# Refining a Minibinder Against a Response Regulator Receiver Protein

The target was a response regulator receiver protein from Methanomicrobiaceae, possibly one domain of a longer chain.

Target sequence: MALILIVDDSQFQRTTISSILKKSGHEVIPAKGGVEGIELAIEKKPDLIILDLLMPEFDGFEVLKELKRKSVDIPVLIASADIQDTSHDLCMELGAADFINKPINHDKLTTAINRILGSRD

Starting binder sequence: NNGLSPDERLNAIRGRIDRLKEIKQEFEKDFQIKLKELKKKIAGYSEEEKEKIINGLSEDIAIVLVEEIKKQ

Folding the sequences together gives this model.
Amino acid sequence: MALILIVDDSQFQRTTISSILKKSGHEVIPAKGGVEGIELAIEKKPDLIILDLLMPEFDGFEVLKELKRKSVDIPVLIASADIQDTSHDLCMELGAADFINKPINHDKLTTAINRILGSRD
Amino acid sequence: NNGLSPDERLNAIRGRIDRLKEIKQEFEKDFQIKLKELKKKIAGYSEEEKEKIINGLSEDIAIVLVEEIKKQ
């Protein structure tokens, strides 16, 4: 059981990812964009952030940089349709805990979450 | 890659990132149109009739439609 913040401007993605997480026994907070995501990360202090890269106006790269600048110590799992290694490498350098490619399924998501949260204790 | 800051490398890929954002936005827009049409189609259906429609949808679309119905 963890509190997980999902930051994605797509209702399709927020709803489908949230369904997987809730079925796995997690609580979910949705955010529709990067600014709201940062605000909720600070206010609610989730155990994990699932962050989309490809958001308009304030994208996932900007969110990673802002979380680091604000010293927010919450692991970030990047979920992105961009399959290029350059995005992966950049996200990891900017402090992401892991990076998974969309489309997301139960096994991909559960494996990544367990790896990140299992290492915390 | 060698000698470039993360900001410089991000700027180098900005064109690709912007194109991918456009593709994602087009997909979401098409999805929202379909969702709106489904909601309109089932307006006034009995709960049994709504379930029959939902059971014929792909799992991902069904999940979102069910959540939208709950908001009403």

Every structure and every effect on binding described here was computed, not measured, and is best read as a model's reasonable guess.

## 1. Gln32Ile

The starting design was the first incumbent. In its first helix, binder Gln32 hydrogen-bonded to Gln11 of the target. This change put a branched hydrocarbon side chain in place of the amide.

Modeling suggested that, upon Gln32Ile, the binder lost affinity for the target. The starting design therefore remained the incumbent.

Ile32 made no lasting contact with the target. Binder Glu68 also lost its hydrogen bond to target Gln11, and Glu28 lost one to that residue's backbone. Binder Glu59 picked up contacts with target Asn105 and His106, but these evidently did not compensate. The likely reason is polarity: isoleucine's side chain cannot hydrogen-bond to a glutamine.

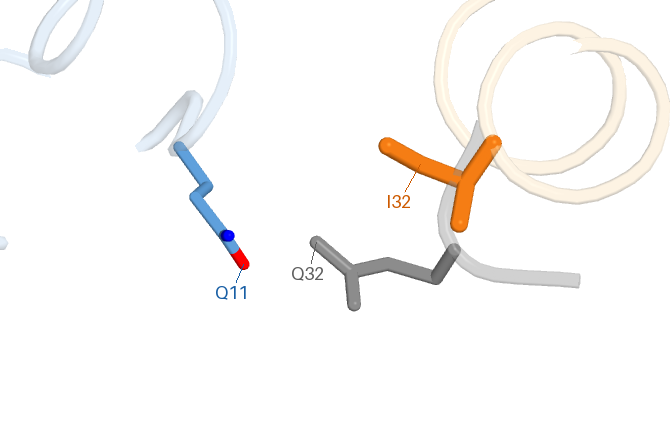
Binder Gln32Ile beside target Gln11, with the old side chain in gray, the new one in orange and the target in blue. Dashes in these pictures mark polar contacts in a single prediction; only those that persist from model to model count as bonds in the text.

## 2. Phe27Tyr

Binder Phe27, also in helix 1, packed against Phe12 of the target. The change kept the aromatic ring and added a hydroxyl group.

Here's the takeaway for Phe27Tyr: predicted binding deteriorates. The incumbent was kept.

Tyr27 no longer held a steady contact with target Phe12, and binder Arg16 lost its hydrogen bond to target Ser87. Perhaps the added polar group suited this greasy contact poorly.

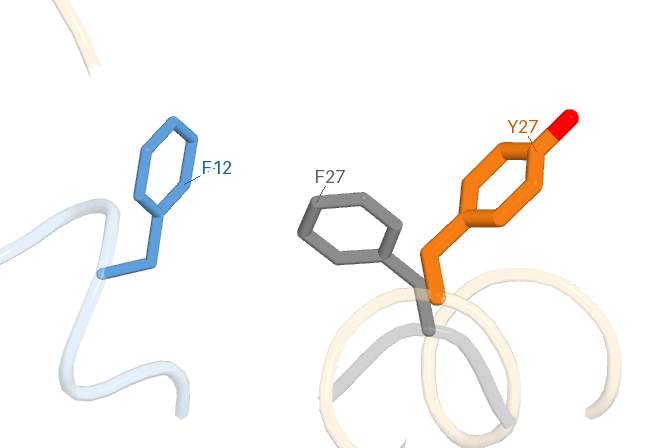
Binder Phe27Tyr beside target Phe12.

## 3. Leu20Ala/Ser58Ile/Glu59Tyr

This mutant combined three changes. In helix 1, binder Leu20 packed on target Leu54 and Asp82. In helix 2, Ser58 had no steady partner, and Glu59 came only marginally near target Lys23.

Scored Leu20Ala/Ser58Ile/Glu59Tyr. Verdict: a predicted gain. The triple mutant became the new incumbent, and later changes were built on it.

The binder settled into a somewhat different pose. Ala20 still touched target Leu54, Ile58 packed on target Phe12, and Tyr59 packed on target Pro103. Binder Gln32 and Leu35 now also reached Phe12, while Asn55 hydrogen-bonded to target Thr16. In exchange, Ile17 left target Leu54 and Glu28 lost its hydrogen bond to the backbone of Gln11. Two new nonpolar contacts probably helped, but the three changes arrived together, so none can claim the credit.

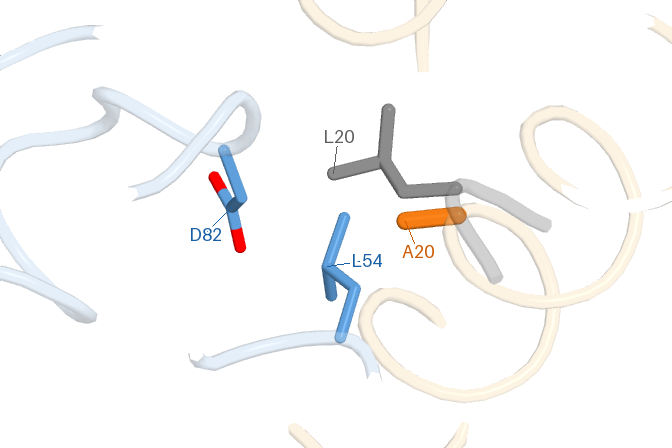
Binder Leu20Ala, one of the three changes, beside target Leu54 and Asp82.

## 4. Arg16Lys

Binder Arg16, in helix 1, was heavily engaged. It formed a salt bridge with target Asp82, hydrogen-bonded to Gln84, Thr86 and Ser87, and packed on Gln84. Lysine preserved the positive charge.

Modeling suggested that, upon Arg16Lys, the binder lost affinity for the target. The triple mutant stayed the incumbent.

Lys16 kept only a marginal contact with target Gln84. Charge alone was apparently not enough: lysine can form fewer hydrogen bonds than arginine, and this site had several partners to satisfy.

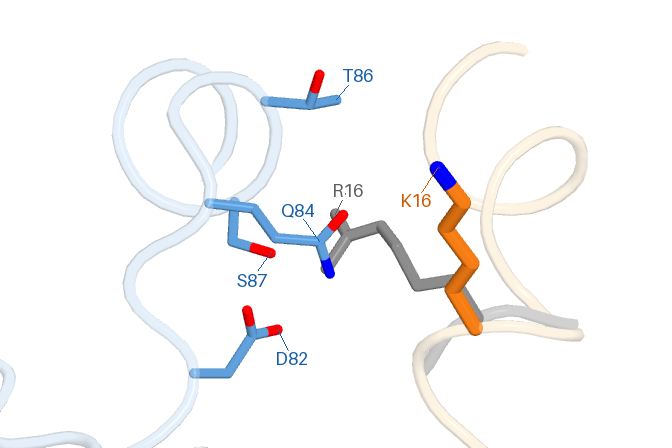
Binder Arg16Lys beside target Asp82, Gln84, Thr86 and Ser87.

## 5. Ile58Val

Binder Ile58, introduced with the triple mutant, packed on target Phe12 from helix 2. Valine is the same kind of side chain, one carbon shorter.

Here's the takeaway for Ile58Val: predicted binding holds steady. With no advantage shown, the incumbent kept Ile58.

Val58 still packed on target Phe12. Both side chains are branched and nonpolar, which probably explains why the swap mattered so little.

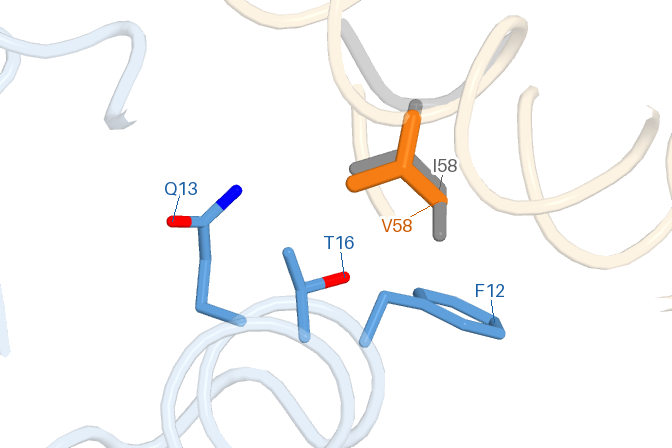
Binder Ile58Val beside target Phe12, Gln13 and Thr16.

## 6. Arg9Glu

Near the start of helix 1, binder Arg9 packed on target Leu90 and formed a salt bridge with target Glu93. The change reversed its charge.

Scored Arg9Glu. Verdict: neutral, as far as the prediction goes. The incumbent kept Arg9.

Glu9 still packed on target Leu90 but now sat near the like charge of Glu93. Elsewhere, binder Tyr59 gained a contact with target Ile104. Losing a salt bridge and gaining a repulsion would normally suggest a penalty, so the contacts do not fully explain this result. The original salt bridge may have contributed little.

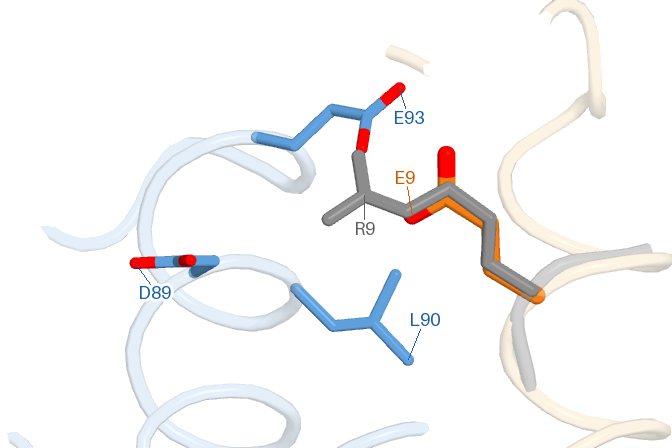
Binder Arg9Glu beside target Asp89, Leu90 and Glu93.

## 7. Glu28Gln

In the incumbent, binder Glu28 in helix 1 lay close to target Asp9, negative beside negative. Glutamine has a similar size but no charge.

Modeling suggested that, upon Glu28Gln, the binder retained its affinity for the target. The incumbent went forward unchanged.

Gln28 hydrogen-bonded to target Asp9. Against that, binder Lys24 came near the like charge of target Lys102, Gln32 lost its packing on Phe12, and Asn55 lost its hydrogen bond to Thr16. The local improvement may have been offset by these losses.

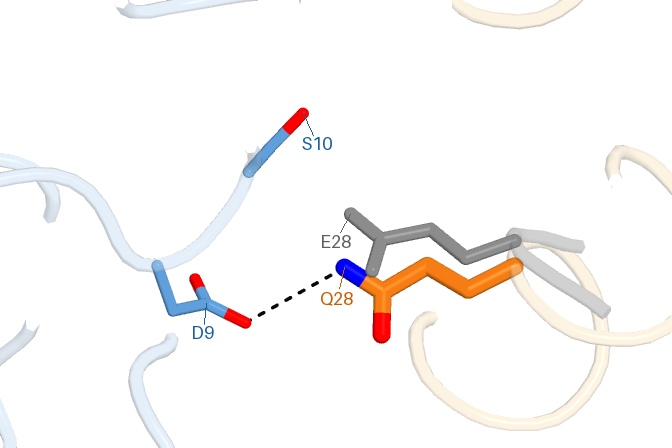
Binder Glu28Gln beside target Asp9 and Ser10.

## 8. Tyr59Val

Binder Tyr59, another product of the triple mutant, packed on target Pro103 from helix 2. Valine is nonpolar too, but smaller and without a ring.

Here's the takeaway for Tyr59Val: predicted binding deteriorates. Tyr59 stayed in the incumbent.

Val59 had no steady contact with the target, and the hydrogen bond between binder Asn55 and target Thr16 disappeared. A plausible reason is that the broad aromatic ring covered the proline in a way valine could not.

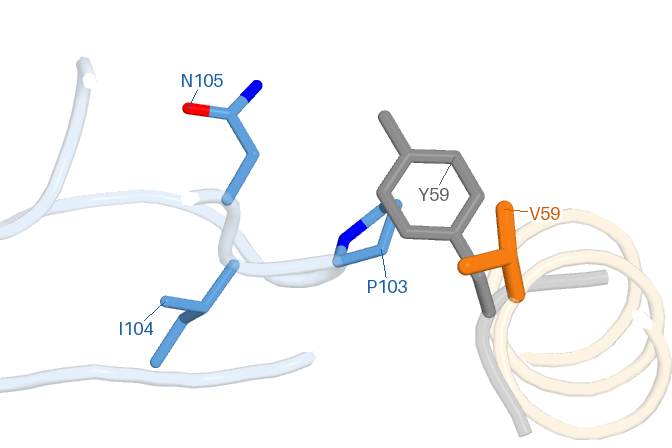
Binder Tyr59Val beside target Pro103, Ile104 and Asn105.

## 9. Leu4Lys

Binder Leu4 sat in the loop ahead of helix 1 and had no steady contact with the target. The change swapped a greasy side chain for a charged one.

Scored Leu4Lys. Verdict: neutral by prediction. The incumbent was not replaced.

Lys4 also found no partner. The hydrogen bond from binder Asn55 to target Thr16 vanished again, without a visible penalty. Position 4 probably lay too far from the interface to matter much.

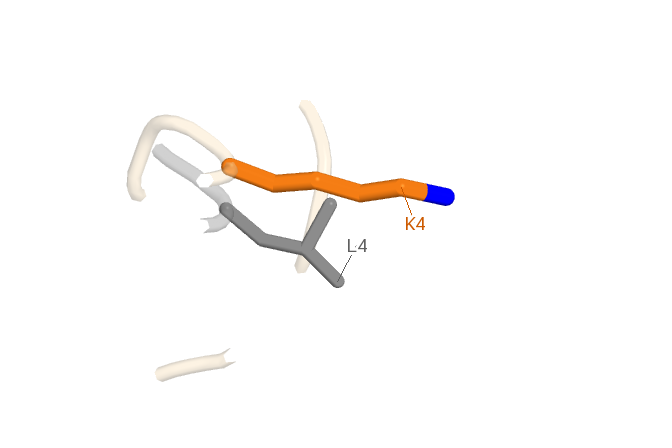
Binder Leu4Lys, with no target residue close enough to be drawn.

## 10. Ile13Ala/Arg16Ser/Asn55Thr

Binder Ile13, in helix 1, made only slight contact with target Phe61, Thr86, Ser87 and Leu90. Arg16 held its salt bridge and hydrogen bonds around target Asp82, and Asn55 in helix 2 hydrogen-bonded to target Thr16. All three side chains were replaced at once.

Modeling suggested that, upon Ile13Ala/Arg16Ser/Asn55Thr, the binder lost much of its affinity for the target. The incumbent survived.

The model was too unsure of the bound arrangement for any new contacts to be read. Serine is short and uncharged, so it could not replace arginine's salt bridge, but the separate contributions cannot be untangled.

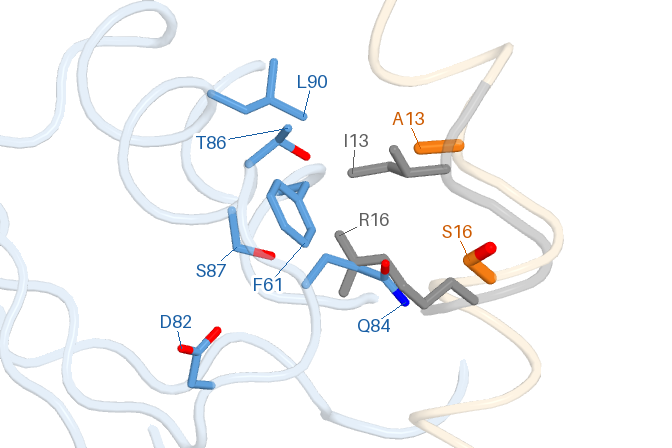
Binder Ile13Ala and Arg16Ser beside target Phe61, Asp82, Gln84, Thr86, Ser87 and Leu90.

## 11. Arg16Asn/Ala20Leu/Asn55Lys

This mutant altered Arg16 again, restored the starting design's leucine at position 20, and put lysine at position 55. Beforehand, Arg16 engaged target Asp82 and its neighbors, Ala20 packed on target Leu54, and Asn55 hydrogen-bonded to target Thr16.

Here's the takeaway for Arg16Asn/Ala20Leu/Asn55Lys: predicted binding deteriorates sharply. The incumbent held its place.

Again, no dependable placement on the target emerged. Asparagine lacks the charge needed to pair with target Asp82, which probably hurt, though the share owed to the other two changes is unknown.

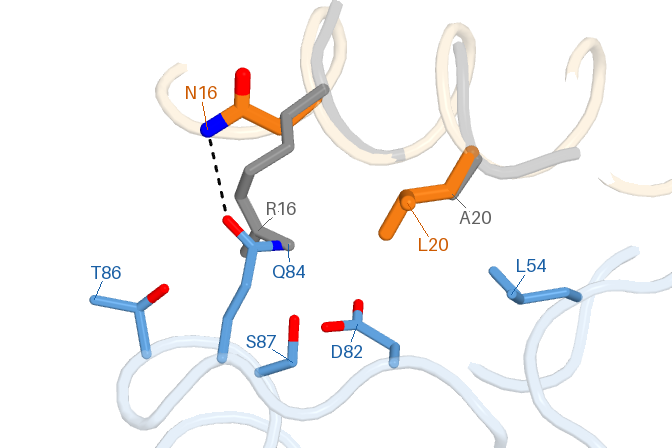
Binder Arg16Asn and Ala20Leu beside target Leu54, Asp82, Gln84, Thr86 and Ser87.

## 12. Tyr59Arg/Ala62Ser/Leu65Asn

Three helix 2 residues changed together. Binder Tyr59 and Ala62 both packed on target Pro103, while Leu65 packed on target Ala81. Each replacement was more polar than the nonpolar or aromatic residue it displaced.

Scored Tyr59Arg/Ala62Ser/Leu65Asn. Verdict: a predicted loss. The incumbent was retained.

Arg59 found no steady contact, and Asn65 only grazed target Ala81. Ser62 kept its packing on Pro103 and added a hydrogen bond to target Gln13. Polar side chains were probably a poor trade for nonpolar contacts here, although the individual effects remain mixed.

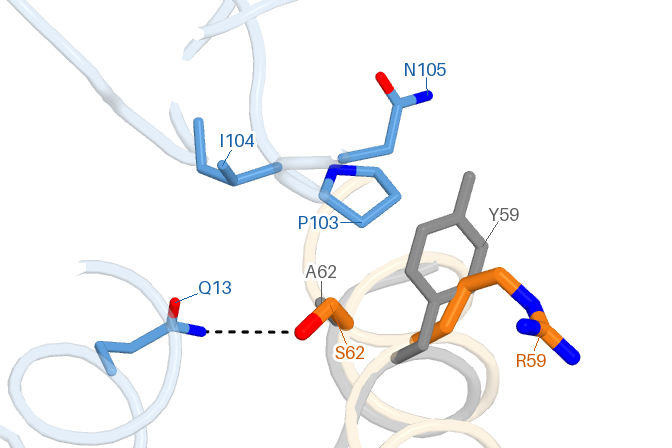
Binder Tyr59Arg and Ala62Ser beside target Gln13, Pro103, Ile104 and Asn105.

## 13. Arg9Asn/Lys21Arg/Glu28Lys

All three positions lie in helix 1. Binder Arg9 paired with target Glu93 and packed on Leu90. Lys21 formed a salt bridge with target Asp59 and packed on Leu54, while Glu28 sat near the like charge of Asp9.

Modeling suggested that, upon Arg9Asn/Lys21Arg/Glu28Lys, the binder lost affinity for the target by a wide margin. The incumbent stood.

No trustworthy pose was available to explain this. Lys21Arg conserved charge, and Glu28Lys placed a positive charge where Asp9 might have welcomed one, so simple electrostatics does not account for the loss.

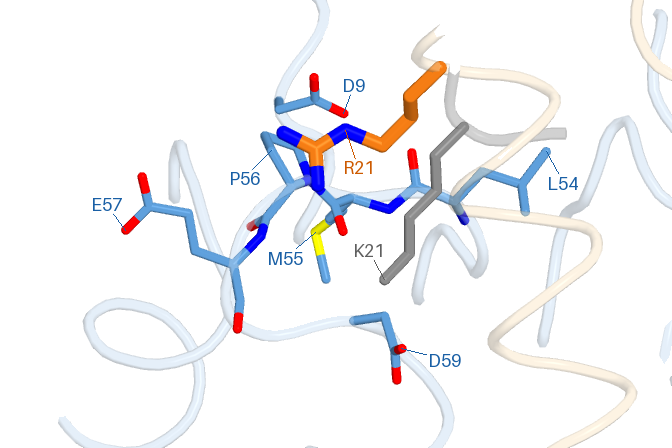
Binder Lys21Arg, laid onto the earlier design's pose, beside target Asp9, Leu54, Met55, Pro56, Glu57 and Asp59.

## 14. Leu10Phe/Lys24Val/Glu51Tyr

Binder Leu10, in helix 1, packed on target Phe61 and Leu90. Lys24, in the same helix, formed salt bridges with target Asp9 and Asp52, hydrogen-bonded to the backbone of Leu54 and packed on that residue. Glu51, in helix 2, only skirted target Ser19.

Here's the takeaway for Leu10Phe/Lys24Val/Glu51Tyr: predicted binding deteriorates severely. The incumbent was untouched.

The new interface could not be modelled with confidence. Valine cannot form salt bridges with two aspartates, a likely contributor, but the mutant does not isolate it.

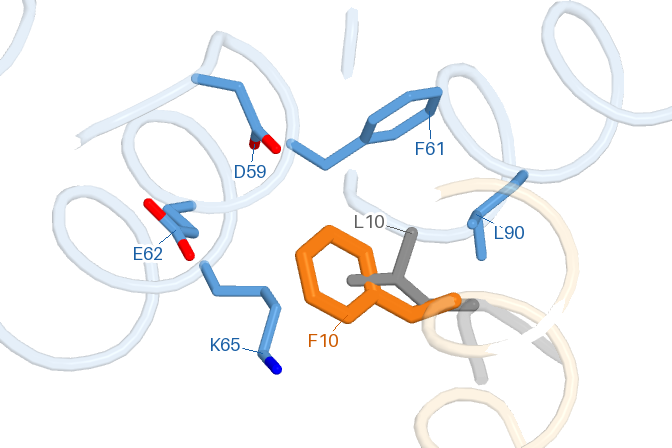
Binder Leu10Phe beside target Asp59, Phe61, Glu62, Lys65 and Leu90.

## 15. Ile13Arg/Gln32Lys/Leu35Ala

Three more helix 1 residues changed. Binder Ile13 lightly touched target Phe61, Thr86, Ser87 and Leu90, while Gln32 and Leu35 both packed on target Phe12.

Scored Ile13Arg/Gln32Lys/Leu35Ala. Verdict: a large predicted loss. The incumbent remained in place.

Once more, the predicted complex was too uncertain to yield contacts. Alanine offers less nonpolar surface than leucine, so weaker cover over Phe12 may have contributed, alongside the two added charges.

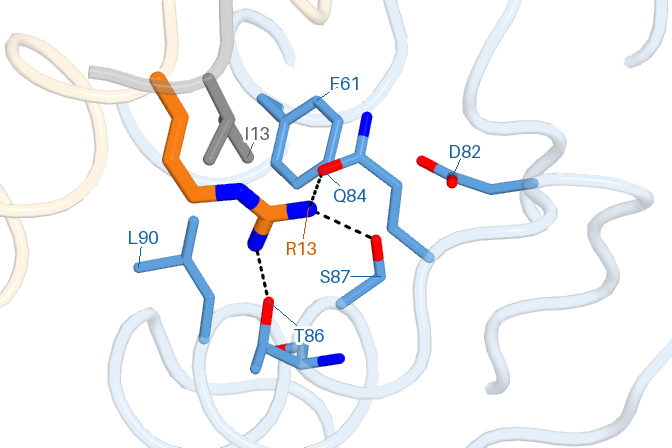
Binder Ile13Arg beside target Phe61, Asp82, Gln84, Thr86, Ser87 and Leu90.

## 16. Phe31Leu

Binder Phe31, in helix 1, packed on target Phe12. Leucine is also nonpolar, but smaller and not aromatic.

Modeling suggested that, upon Phe31Leu, the binder gained affinity for the target. This mutant replaced the incumbent.

Leu31 still packed on target Phe12, and binder Glu28 now did so as well, while Pro6 let go of target Leu94. The smaller side chain may simply have fitted better among the residues crowding Phe12, though the contacts alone do not prove it.

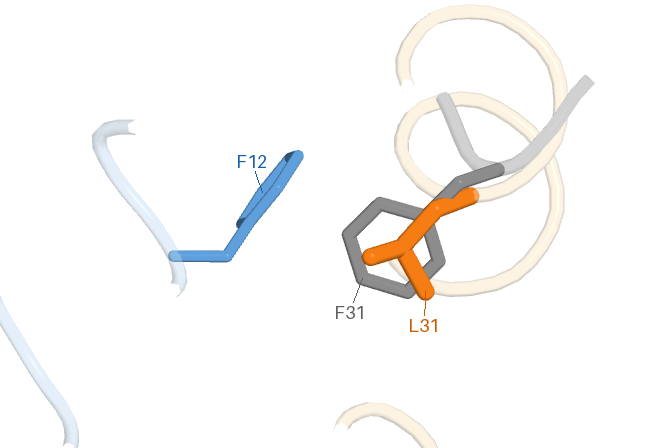
Binder Phe31Leu beside target Phe12.

## The resulting design

The last incumbent was the best design overall, with predicted binding far stronger than the starting design's. It carried Leu20Ala, Ser58Ile, Glu59Tyr and Phe31Leu.

Final binder sequence: NNGLSPDERLNAIRGRIDRAKEIKQEFEKDLQIKLKELKKKIAGYSEEEKEKIINGLIYDIAIVLVEEIKKQ

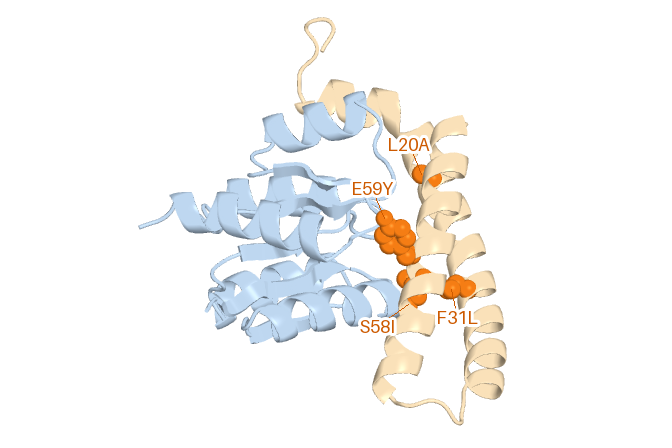
The whole final complex, with the target in pale blue, the binder in pale orange and the side chains that differ from the start as orange spheres.

## What this target wants from a binder

The predictions favor positive charge on helix 1, facing the target's aspartates. Arg16 is the best-supported position: even lysine lost predicted affinity there. Lys21 and Lys24 also pair with aspartates, but were changed only in combinations. Arg9 looks less critical, since glutamate was tolerated.

Target Phe12 favors a nonpolar surround. Leucine at 31 was predicted to beat phenylalanine, isoleucine and valine were equivalent at 58, and phenylalanine was preferred to tyrosine at 27. Leu35 belongs to this cluster, though it was never tested alone. Gln32 is best left as it is: isoleucine cost predicted affinity in the starting design, and lysine appeared only in a failing combination.

On helix 2, the predictions favor tyrosine at 59 against target Pro103. Valine lost ground alone, as did arginine alongside other changes. Small Ala62 and nonpolar Leu65 seem sensible to keep, with less certainty. Alanine at 20 is also promising but not isolated.

What to avoid, then, is trimming or neutralizing Arg16, placing polar groups against the nonpolar patches, and changing several contact residues at once. Position 4 appears free to vary, and Glu28 accepts glutamine.